The target is an HTH araC/xylS-type domain-containing protein from Collinsella.

Target sequence: MLADLCAALITHLIRSNEPDIASQESVKKDSELVGRIHEYVAQHYREGRLSALADELGYDTSYLSAYIKRETAHTFKQLVNEERMRHAIRMLRNSQEPIYKIAQNVGISNLTQFYRRFHEYAGMTPQEYRTSPLR

Starting minibinder sequence: SPSSGSGVFSEEERAVLREYLKRQIREDLREDLREEMAGEEGFSEERIEEALEERLAEYAEIYRGWIEDVIDEMDRQAAAALQ

Folding the sequences together gives this model.
């Protein structure tokens, strides 16, 4: 009978709502969510979109946007662009690919945007970085 | 393995591109500021434009040093597309 299941569930919920237990579950949930955000960025830096991540996680996009800013001090776009720049640096060191192709490979089709992001990240142009022997 | 001097843009076209790229930098920065400031109390387009003008003073000085490199790379991309 469903009444017995309901009673057991209610007893479980009462015990699960103890302040210490609820506090631990909330901390674990937040830690897991931040980790999943960073994992998504690492895997999808080329094409990832905040709305797609929100859909995957089951959150409202506006909620997730505010959550990311609060917890990481960065916007979703900032997290993505930092990952793109890390990969661009590796490509600049390890290949002779034209810079416009490197920009495309990391998911930035606008070359002006690529140069701006790269200069903000590295303090120099991609060409200057590539010709630097100590980088 | 073309040299850096094998571009397809005339000097007149480069001058037009410089002004175009300045506008792109402005729009790109405005979008960044809109995302950074979204959800803040007092958020408005007026506040975004104020922040933009502050950031543009710094960026105007910085991008003068690399804008020709951008044009050169666009020229290489255009040349490659003609093959």
């Amino acid at each position: 009978m469903l009444a017995d299941l309901c009673a057991a569930l209610i007893t479980h919920l009462i015990r699960s709502n103890e302040p210490d237990i609820a506090s631990q579950e909330s901390v674990k949930k937040d830690s897991e969510l931040v980790g999943r955000i960073h994992e998504y960025v690492a895997q999808h830096y080329r094409e990832g979109r905040l709305s797609a991540l929100a859909d995957e996680l089951g959150y409202d996009t506006s909620y997730l946007s505010a959550y990311i800013k609060r917890e990481t001090a960065h916007t979703f776009k900032q997290l993505v662009n930092e990952e793109r720049m890390r990969h661009a640096i590796r490509m600049l060191r390890n290949s002779q690919e034209p810079i416009y192709k490197i920009a495309q490979n990391v998911g930035i089709s606008n070359l002006t945007q690529f140069y701006r992001r790269f200069h903000e990240y590295a303090g120099m142009t991609p060409q200057e970085y590539r010709t630097s022997p100590l980088r | 393995s073309p040299s850096s001097g094998s571009g397809v843009f005339s000097e007149e076209e480069r001058a037009v591109l410089r002004e175009y790229l300045k506008r792109q930098i402005r729009e790109d920065l405005r979008e960044d500021l809109r995302e950074e400031m979204a959800g803040e109390e007092g958020f408005s387009e007026e506040r975004i434009e104020e922040a933009l003008e502050e950031r543009l003073a710094e960026y105007a000085e910085i991008y003068r040093g690399w804008i020709e490199d951008v044009i050169d790379e666009m020229d290489r991309q255009a040349a490659a597309a003609l093959q």

All structures and outcomes here come from computation, not from measurement.

## Round 1

The binder receives p.Glu35His and p.Glu36Asp in helix 1. Both glutamates make backbone hydrogen bonds with target Lys69; Glu35 also pairs with target Lys77, and Glu36 bonds to target Gln78. Carrying these substitutions, the binder is predicted to bind less well than the starting baseline. Neither new residue keeps a stable contact, and binder Asp32 and Ala38 lose their links to those lysines, suggesting that this end of the helix loosens.

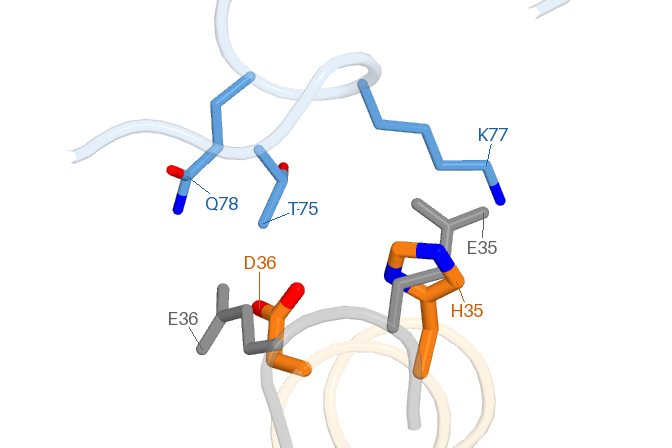
p.Glu35His and p.Glu36Asp with target Thr75, Lys77 and Gln78; old side chains are gray, new ones orange and target residues blue. The close-ups each come from a single predicted structure, whose polar contacts are dashed; the text counts only contacts that most of the models share.

## Round 2

In helix 2, p.Ile62Pro replaces a residue resting on target His119, and p.Ala80Glu one grazing target Tyr100. As a result, predicted affinity roughly holds, and the baseline stays. Pro62 largely leaves the histidine, while Glu80 hydrogen-bonds to the tyrosine and pairs with target Lys101. Gain and loss may cancel.

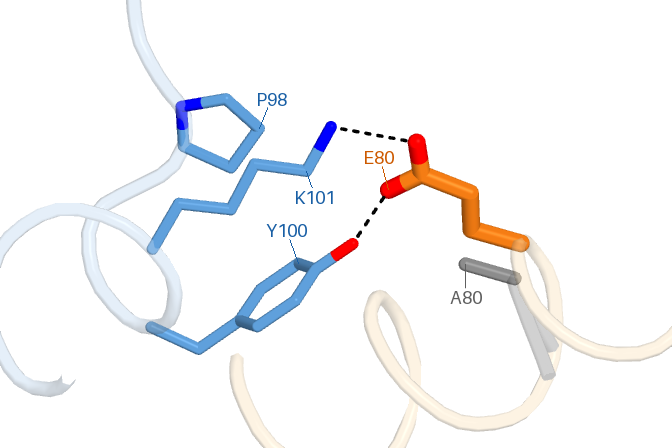
p.Ala80Glu with target Pro98, Tyr100 and Lys101.

## Round 3

This round combines p.Glu73Met and p.Ala80Gln. Binder Glu73, in helix 2, hydrogen-bonds to the backbone of target Ile99 and Tyr100 and lies against both and Leu111; Ala80 is peripheral. In silico, affinity declines relative to the baseline. Met73 touches target Ile99 and Tyr115, while Gln80 finds no lasting partner. Methionine probably cannot replace a carboxylate suited to backbone amides.

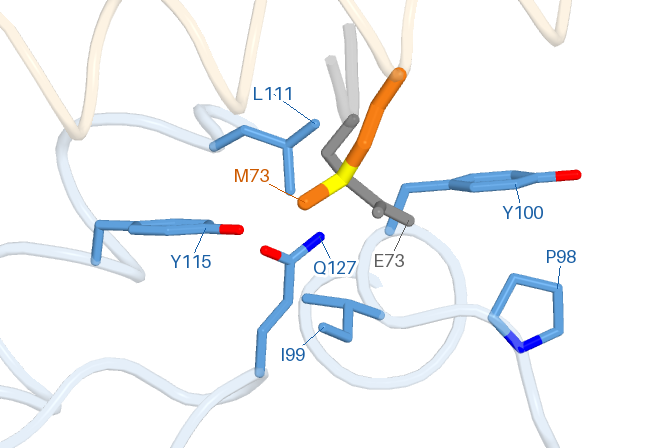
p.Glu73Met with target Ile99, Tyr100, Leu111 and Tyr115.

## Round 4

Here p.Ala38Met alters a loop residue with a backbone bond to target Lys69, and p.Asp69Asn a helix 2 residue against target Tyr115 and Gln127. Carrying both, the binder is greatly impaired in predicted binding. Met38 disengages, Asn69 retains only the tyrosine, and binder Glu36, Ile62 and Glu73 lose interactions. Such scattered changes suggest a shifted pose, attributable to neither substitution alone.

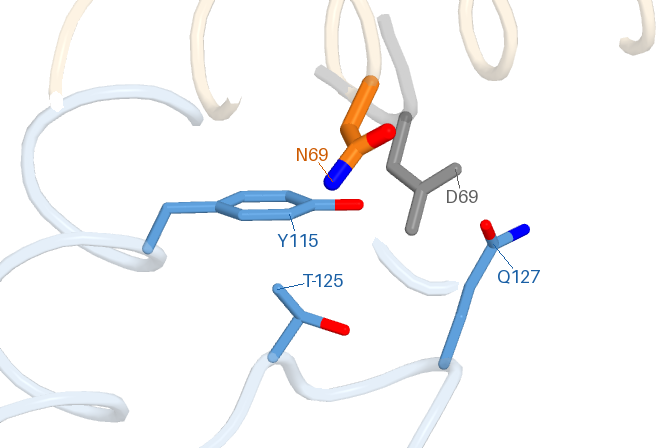
p.Asp69Asn with target Tyr115, Thr125 and Gln127.

## Round 5

Next come p.Glu35Asp and p.Asp69Gln, replacing residues that contact target Lys69 and Lys77, and Tyr115 and Gln127, respectively. As a result, predicted affinity increases, and this variant becomes the baseline. Asp35 hydrogen-bonds to target Thr75. Gln69 keeps target Tyr115 and bonds to Thr125 and Glu128. Its longer, neutral side chain plausibly suits that acidic neighbor, although either substitution could supply the gain.

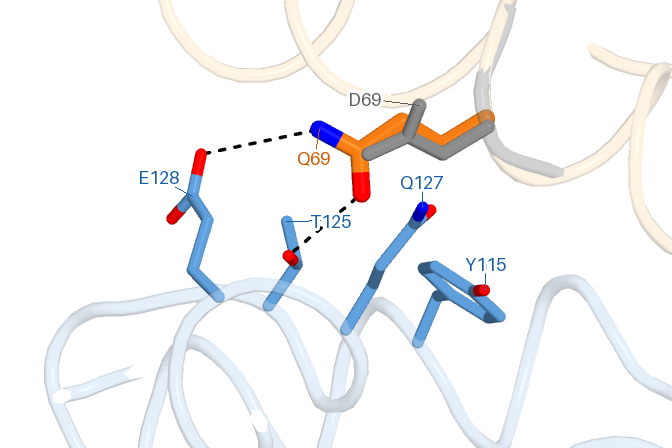
p.Asp69Gln with target Tyr115, Thr125, Gln127 and Glu128.

## Round 6

The substitutions are p.Glu36Arg, at the residue bonded to target Lys69 and Gln78, and p.Val70Leu, in helix 2 against target Leu111 and Tyr115. In silico, affinity falls below the baseline. Arg36 pairs with target Glu120 and Leu70 adds target Thr112, but binder Asp32 loses its salt bridges to target Lys77 and Arg117 and sits near Glu120. The larger side chains may displace more valuable interactions.

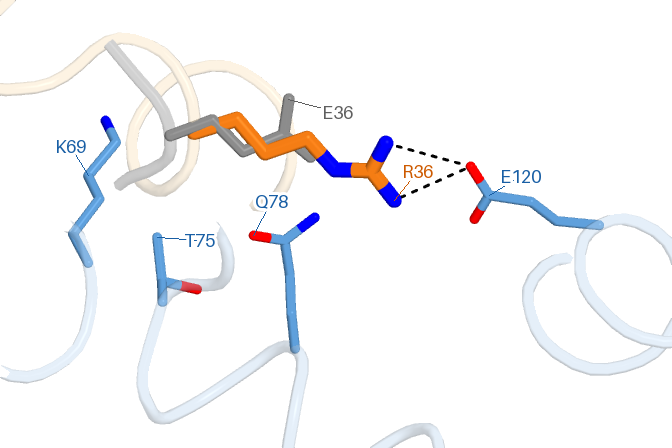
p.Glu36Arg with target Lys69, Gln78 and Glu120.

## Round 7

In helix 1, p.Gln24Glu changes a residue skimming target Asn110 and Thr112; in helix 2, p.Gln77Met changes one resting on target Tyr100. Carrying these, the binder is essentially unchanged in predicted binding, so the baseline stands. Glu24 hydrogen-bonds to both its neighbors, and Met77 keeps the tyrosine contact. The new bonds may merely replace bonds to water.

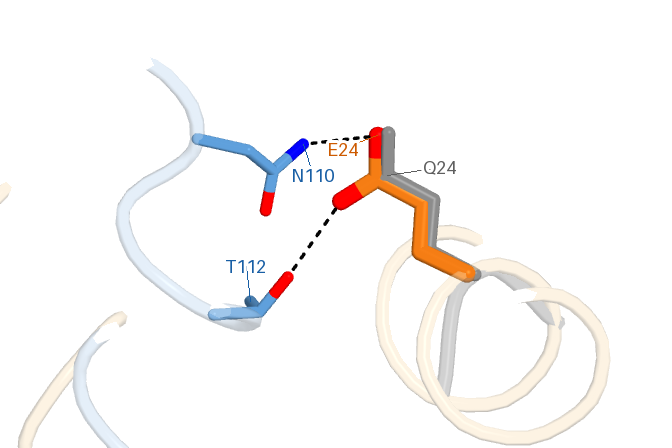
p.Gln24Glu with target Asn110 and Thr112.

## Round 8

This round pairs p.Ala38Ser, beside target Lys69, with p.Glu73Ala, at the residue bonded to the backbone of target Ile99 and Tyr100. As a result, predicted affinity decreases. Ser38 preserves its backbone bond, whereas Ala73 only brushes target Leu111. Losing both the glutamate's packing and its hydrogen bonds is the likely cause.

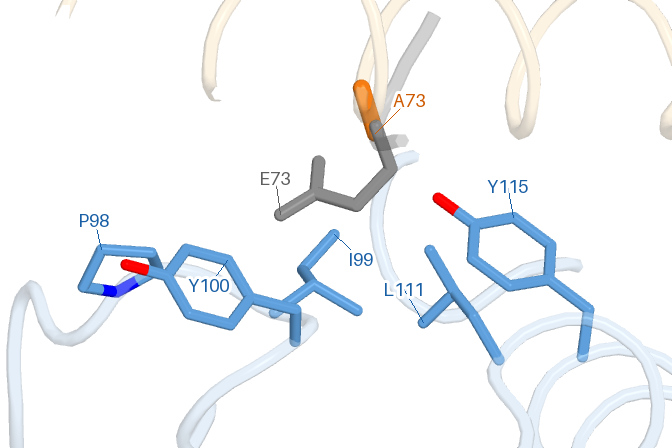
p.Glu73Ala with target Ile99, Tyr100 and Leu111.

## Round 9

The binder receives p.Asp28Glu and p.Met74Ile. Asp28, in helix 1, bonds to target Gln113 and pairs with Arg116; Met74, in helix 2, grazes target Leu111. In silico, affinity is on par with the baseline, which is retained. Glu28 keeps both partners and bonds to target Thr112, while Ile74 remains marginal. Binder Glu73 loses its backbone bonds, a cost the new contact may offset.

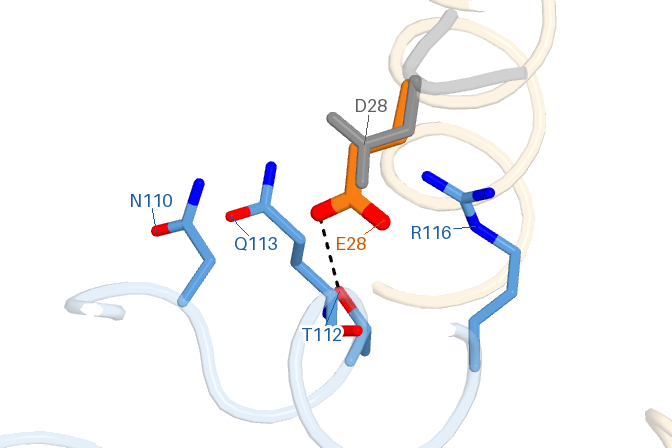
p.Asp28Glu with target Thr112, Gln113 and Arg116.

## Round 10

Here p.Ile62Thr, against target His119, accompanies p.Glu73Met, against target Ile99, Tyr100 and Leu111. Carrying both, the binder is predicted to bind more weakly than the baseline. Thr62 scarcely reaches the histidine, Met73 packs without hydrogen bonding, and binder Trp66 leaves target Thr112. The repeated decline with methionine suggests that hydrophobic contact alone is insufficient here.

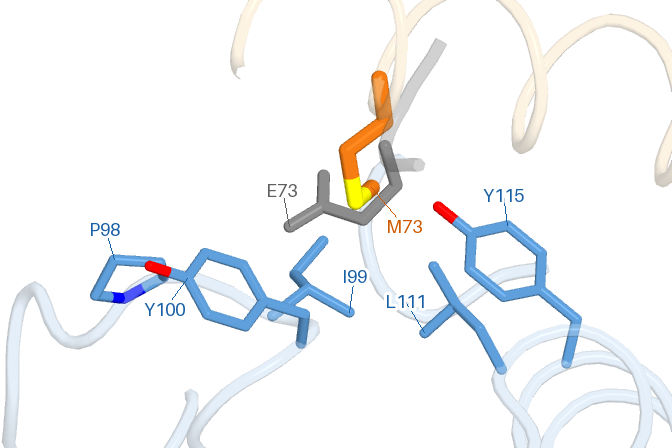
p.Glu73Met with target Ile99, Tyr100, Leu111 and Tyr115.

## Round 11

Helix 1 takes p.Leu29Val and p.Asp32Asn. Leu29 lightly contacts target Arg116, and Asp32 forms salt bridges with target Lys77, Arg116 and Arg117. As a result of the pair, predicted affinity drops sharply. No reliable binding arrangement emerges. Removing the charge facing this basic cluster is a plausible cause, though valine may contribute.

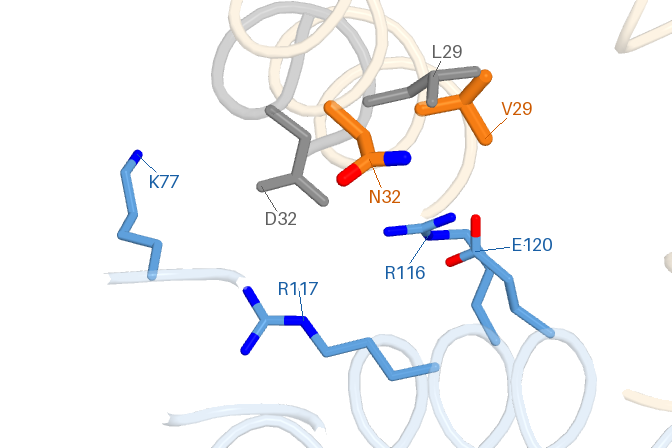
p.Asp32Asn and p.Leu29Val with target Lys77, Arg116 and Arg117.

## Round 12

Also in helix 1, p.Glu31Pro replaces a residue grazing target Lys77, and p.Asp35Gly one bonded to target Thr75. In silico, affinity falls far below the baseline. Neither new residue holds a contact, and binder Ala38 releases target Lys69. Proline and glycine both disfavor helices and may unsettle this segment.

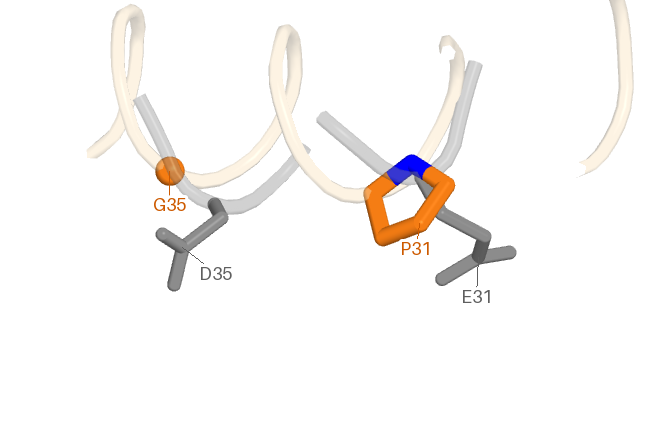
p.Asp35Gly and p.Glu31Pro, with the old binder laid onto the new pose and no target residue near enough to draw.

## Round 13

This round combines p.Glu40Trp, at a loop residue skimming target Lys69, with p.Val70Tyr, against target Leu111 and Tyr115. Carrying these, the binder is severely impaired in predicted binding. Its placement is too uncertain to assign contacts. Tyrosine may overfill the valine's site, but the tryptophan cannot be excluded.

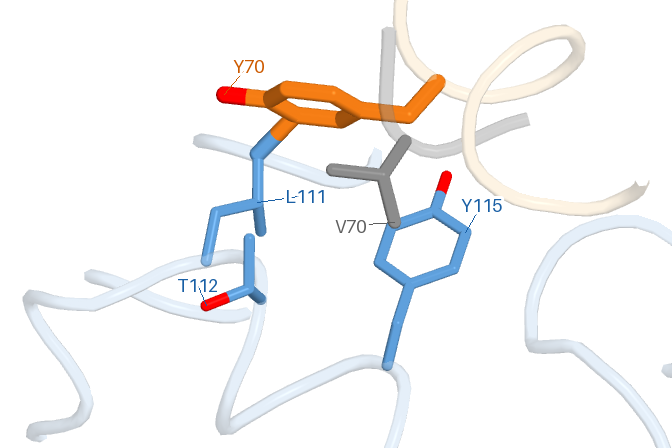
p.Val70Tyr with target Leu111, Thr112 and Tyr115.

## Round 14

Here p.Asp32Asn, facing target Lys77, Arg116 and Arg117, joins p.Glu40Asp, at the fringe of target Lys69. As a result, predicted affinity decreases steeply, with no dependable pose. Because the accompanying substitution is conservative and peripheral, this strengthens the inference that binder position 32 needs its charge.

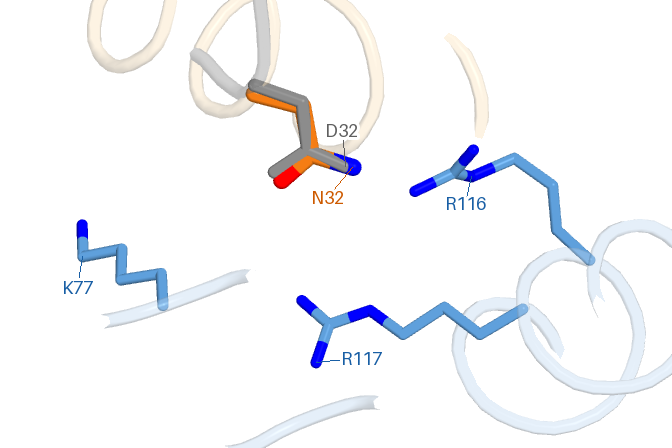
p.Asp32Asn with target Lys77, Arg116 and Arg117.

## Round 15

The substitutions p.Gln24Tyr and p.Arg76Leu replace residues in slight contact with target Asn110 and Thr112, and with Gln127, respectively. In silico, affinity is comparable to the baseline, which remains in place. Tyr24 lies against target Asn110, Thr112 and Gln113, while Leu76, in helix 2, has no persistent partner. Both positions appear tolerant.

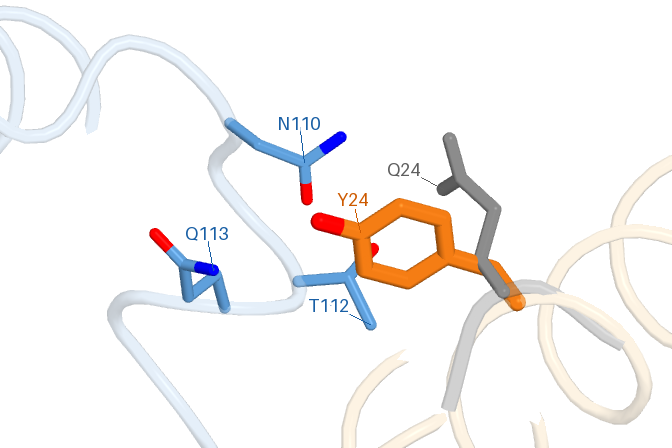
p.Gln24Tyr with target Asn110, Thr112 and Gln113.

## Round 16

The binder receives p.Asp28Asn and p.Leu29Lys. Asp28 engages target Gln113 and Arg116, and Leu29 borders that arginine. Carrying both, the binder is predicted to bind far less well than the baseline. No trustworthy complex is obtained. A lysine beside the arginine could introduce repulsion, although this round cannot separate the substitutions.

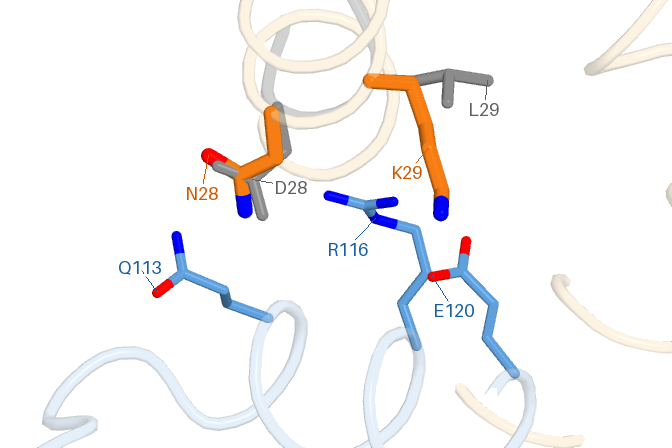
p.Asp28Asn and p.Leu29Lys with target Gln113, Arg116 and Glu120, the variant laid onto the earlier design's pose.

## Round 17

In helix 2, p.Trp66Arg replaces a ring lying against target Thr112, Tyr115, Arg116, His119 and Thr125, and p.Gln77Ile a residue on target Tyr100. As a result, predicted affinity decreases greatly, and the binder's position is unresolved. Exchanging a broad aromatic surface for a positive charge near target Arg116 is the likelier cause, since position 77 accepts methionine.

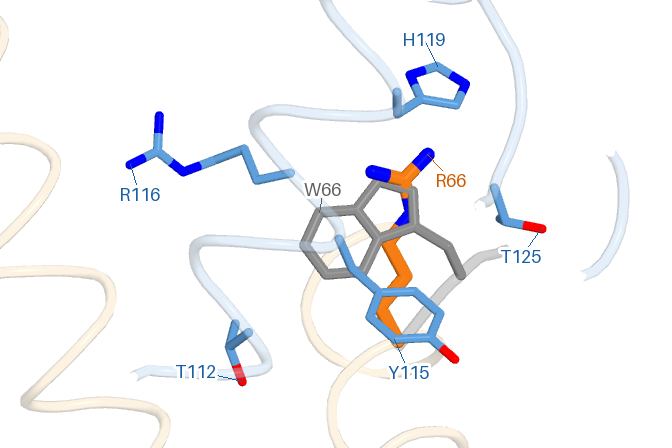
p.Trp66Arg with target Thr112, Tyr115, Arg116, His119 and Thr125.

## Round 18

Helix 1 takes p.Leu21Asn, at a residue grazing target Thr112, and p.Asp28Asn, at the partner of target Gln113 and Arg116. In silico, affinity improves over the baseline, and both substitutions are kept. Asn21 hydrogen-bonds to the threonine, against which binder Gln24 now settles. Asn28 retains only packing on the glutamine. The new polar contact may explain the gain, and the dispensable salt bridge points to Lys29 as the problem in round 16.

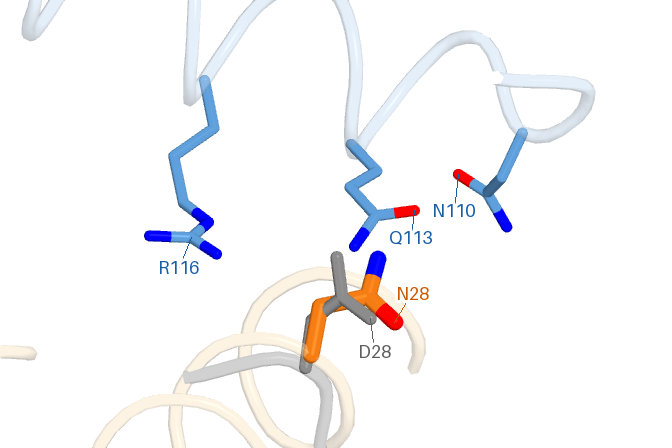
p.Asp28Asn with target Asn110, Gln113 and Arg116.

## Final design

The best design carries p.Leu21Asn, p.Asp28Asn, p.Glu35Asp and p.Asp69Gln. It is predicted to bind better than the starting design, with a confidently modelled interface.

Final sequence: SPSSGSGVFSEEERAVLREYNKRQIRENLREDLRDEMAGEEGFSEERIEEALEERLAEYAEIYRGWIEQVIDEMDRQAAAALQ

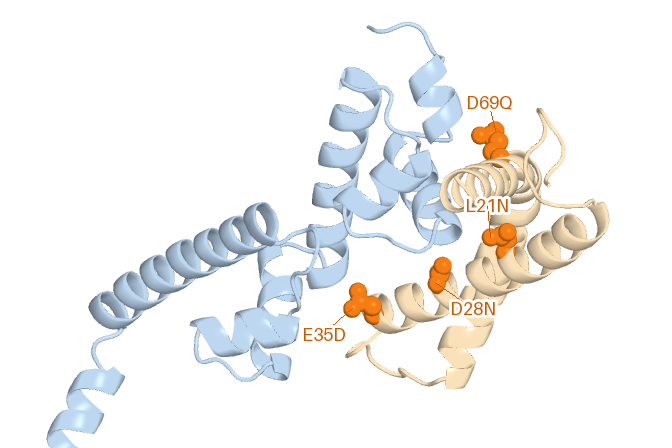
The whole final complex, with the target pale blue, the binder pale orange and side chains differing from the start as orange spheres.

## What the predictions favor

Although paired substitutions leave individual contributions uncertain, the predictions favor an interface built on binder Asp32, Trp66 and Glu73. These supply, respectively, a negative charge for target Lys77, Arg116 and Arg117, a large aromatic surface beside target Tyr115 and His119, and a carboxylate for the backbone of target Ile99 and Tyr100.

Around them, the favored binder residues are a compact valine at 70, glutamate at 36, and polar groups at 21, 35 and 69 that reach target Thr112, Thr75 and Thr125. Binder position 28 need not be charged, and positions 24 and 76 tolerate variety. The predictions argue against neutralizing binder positions 32 or 73, positive charge at 29 or 66, added bulk at 70, and proline or glycine in the contacting stretch of helix 1.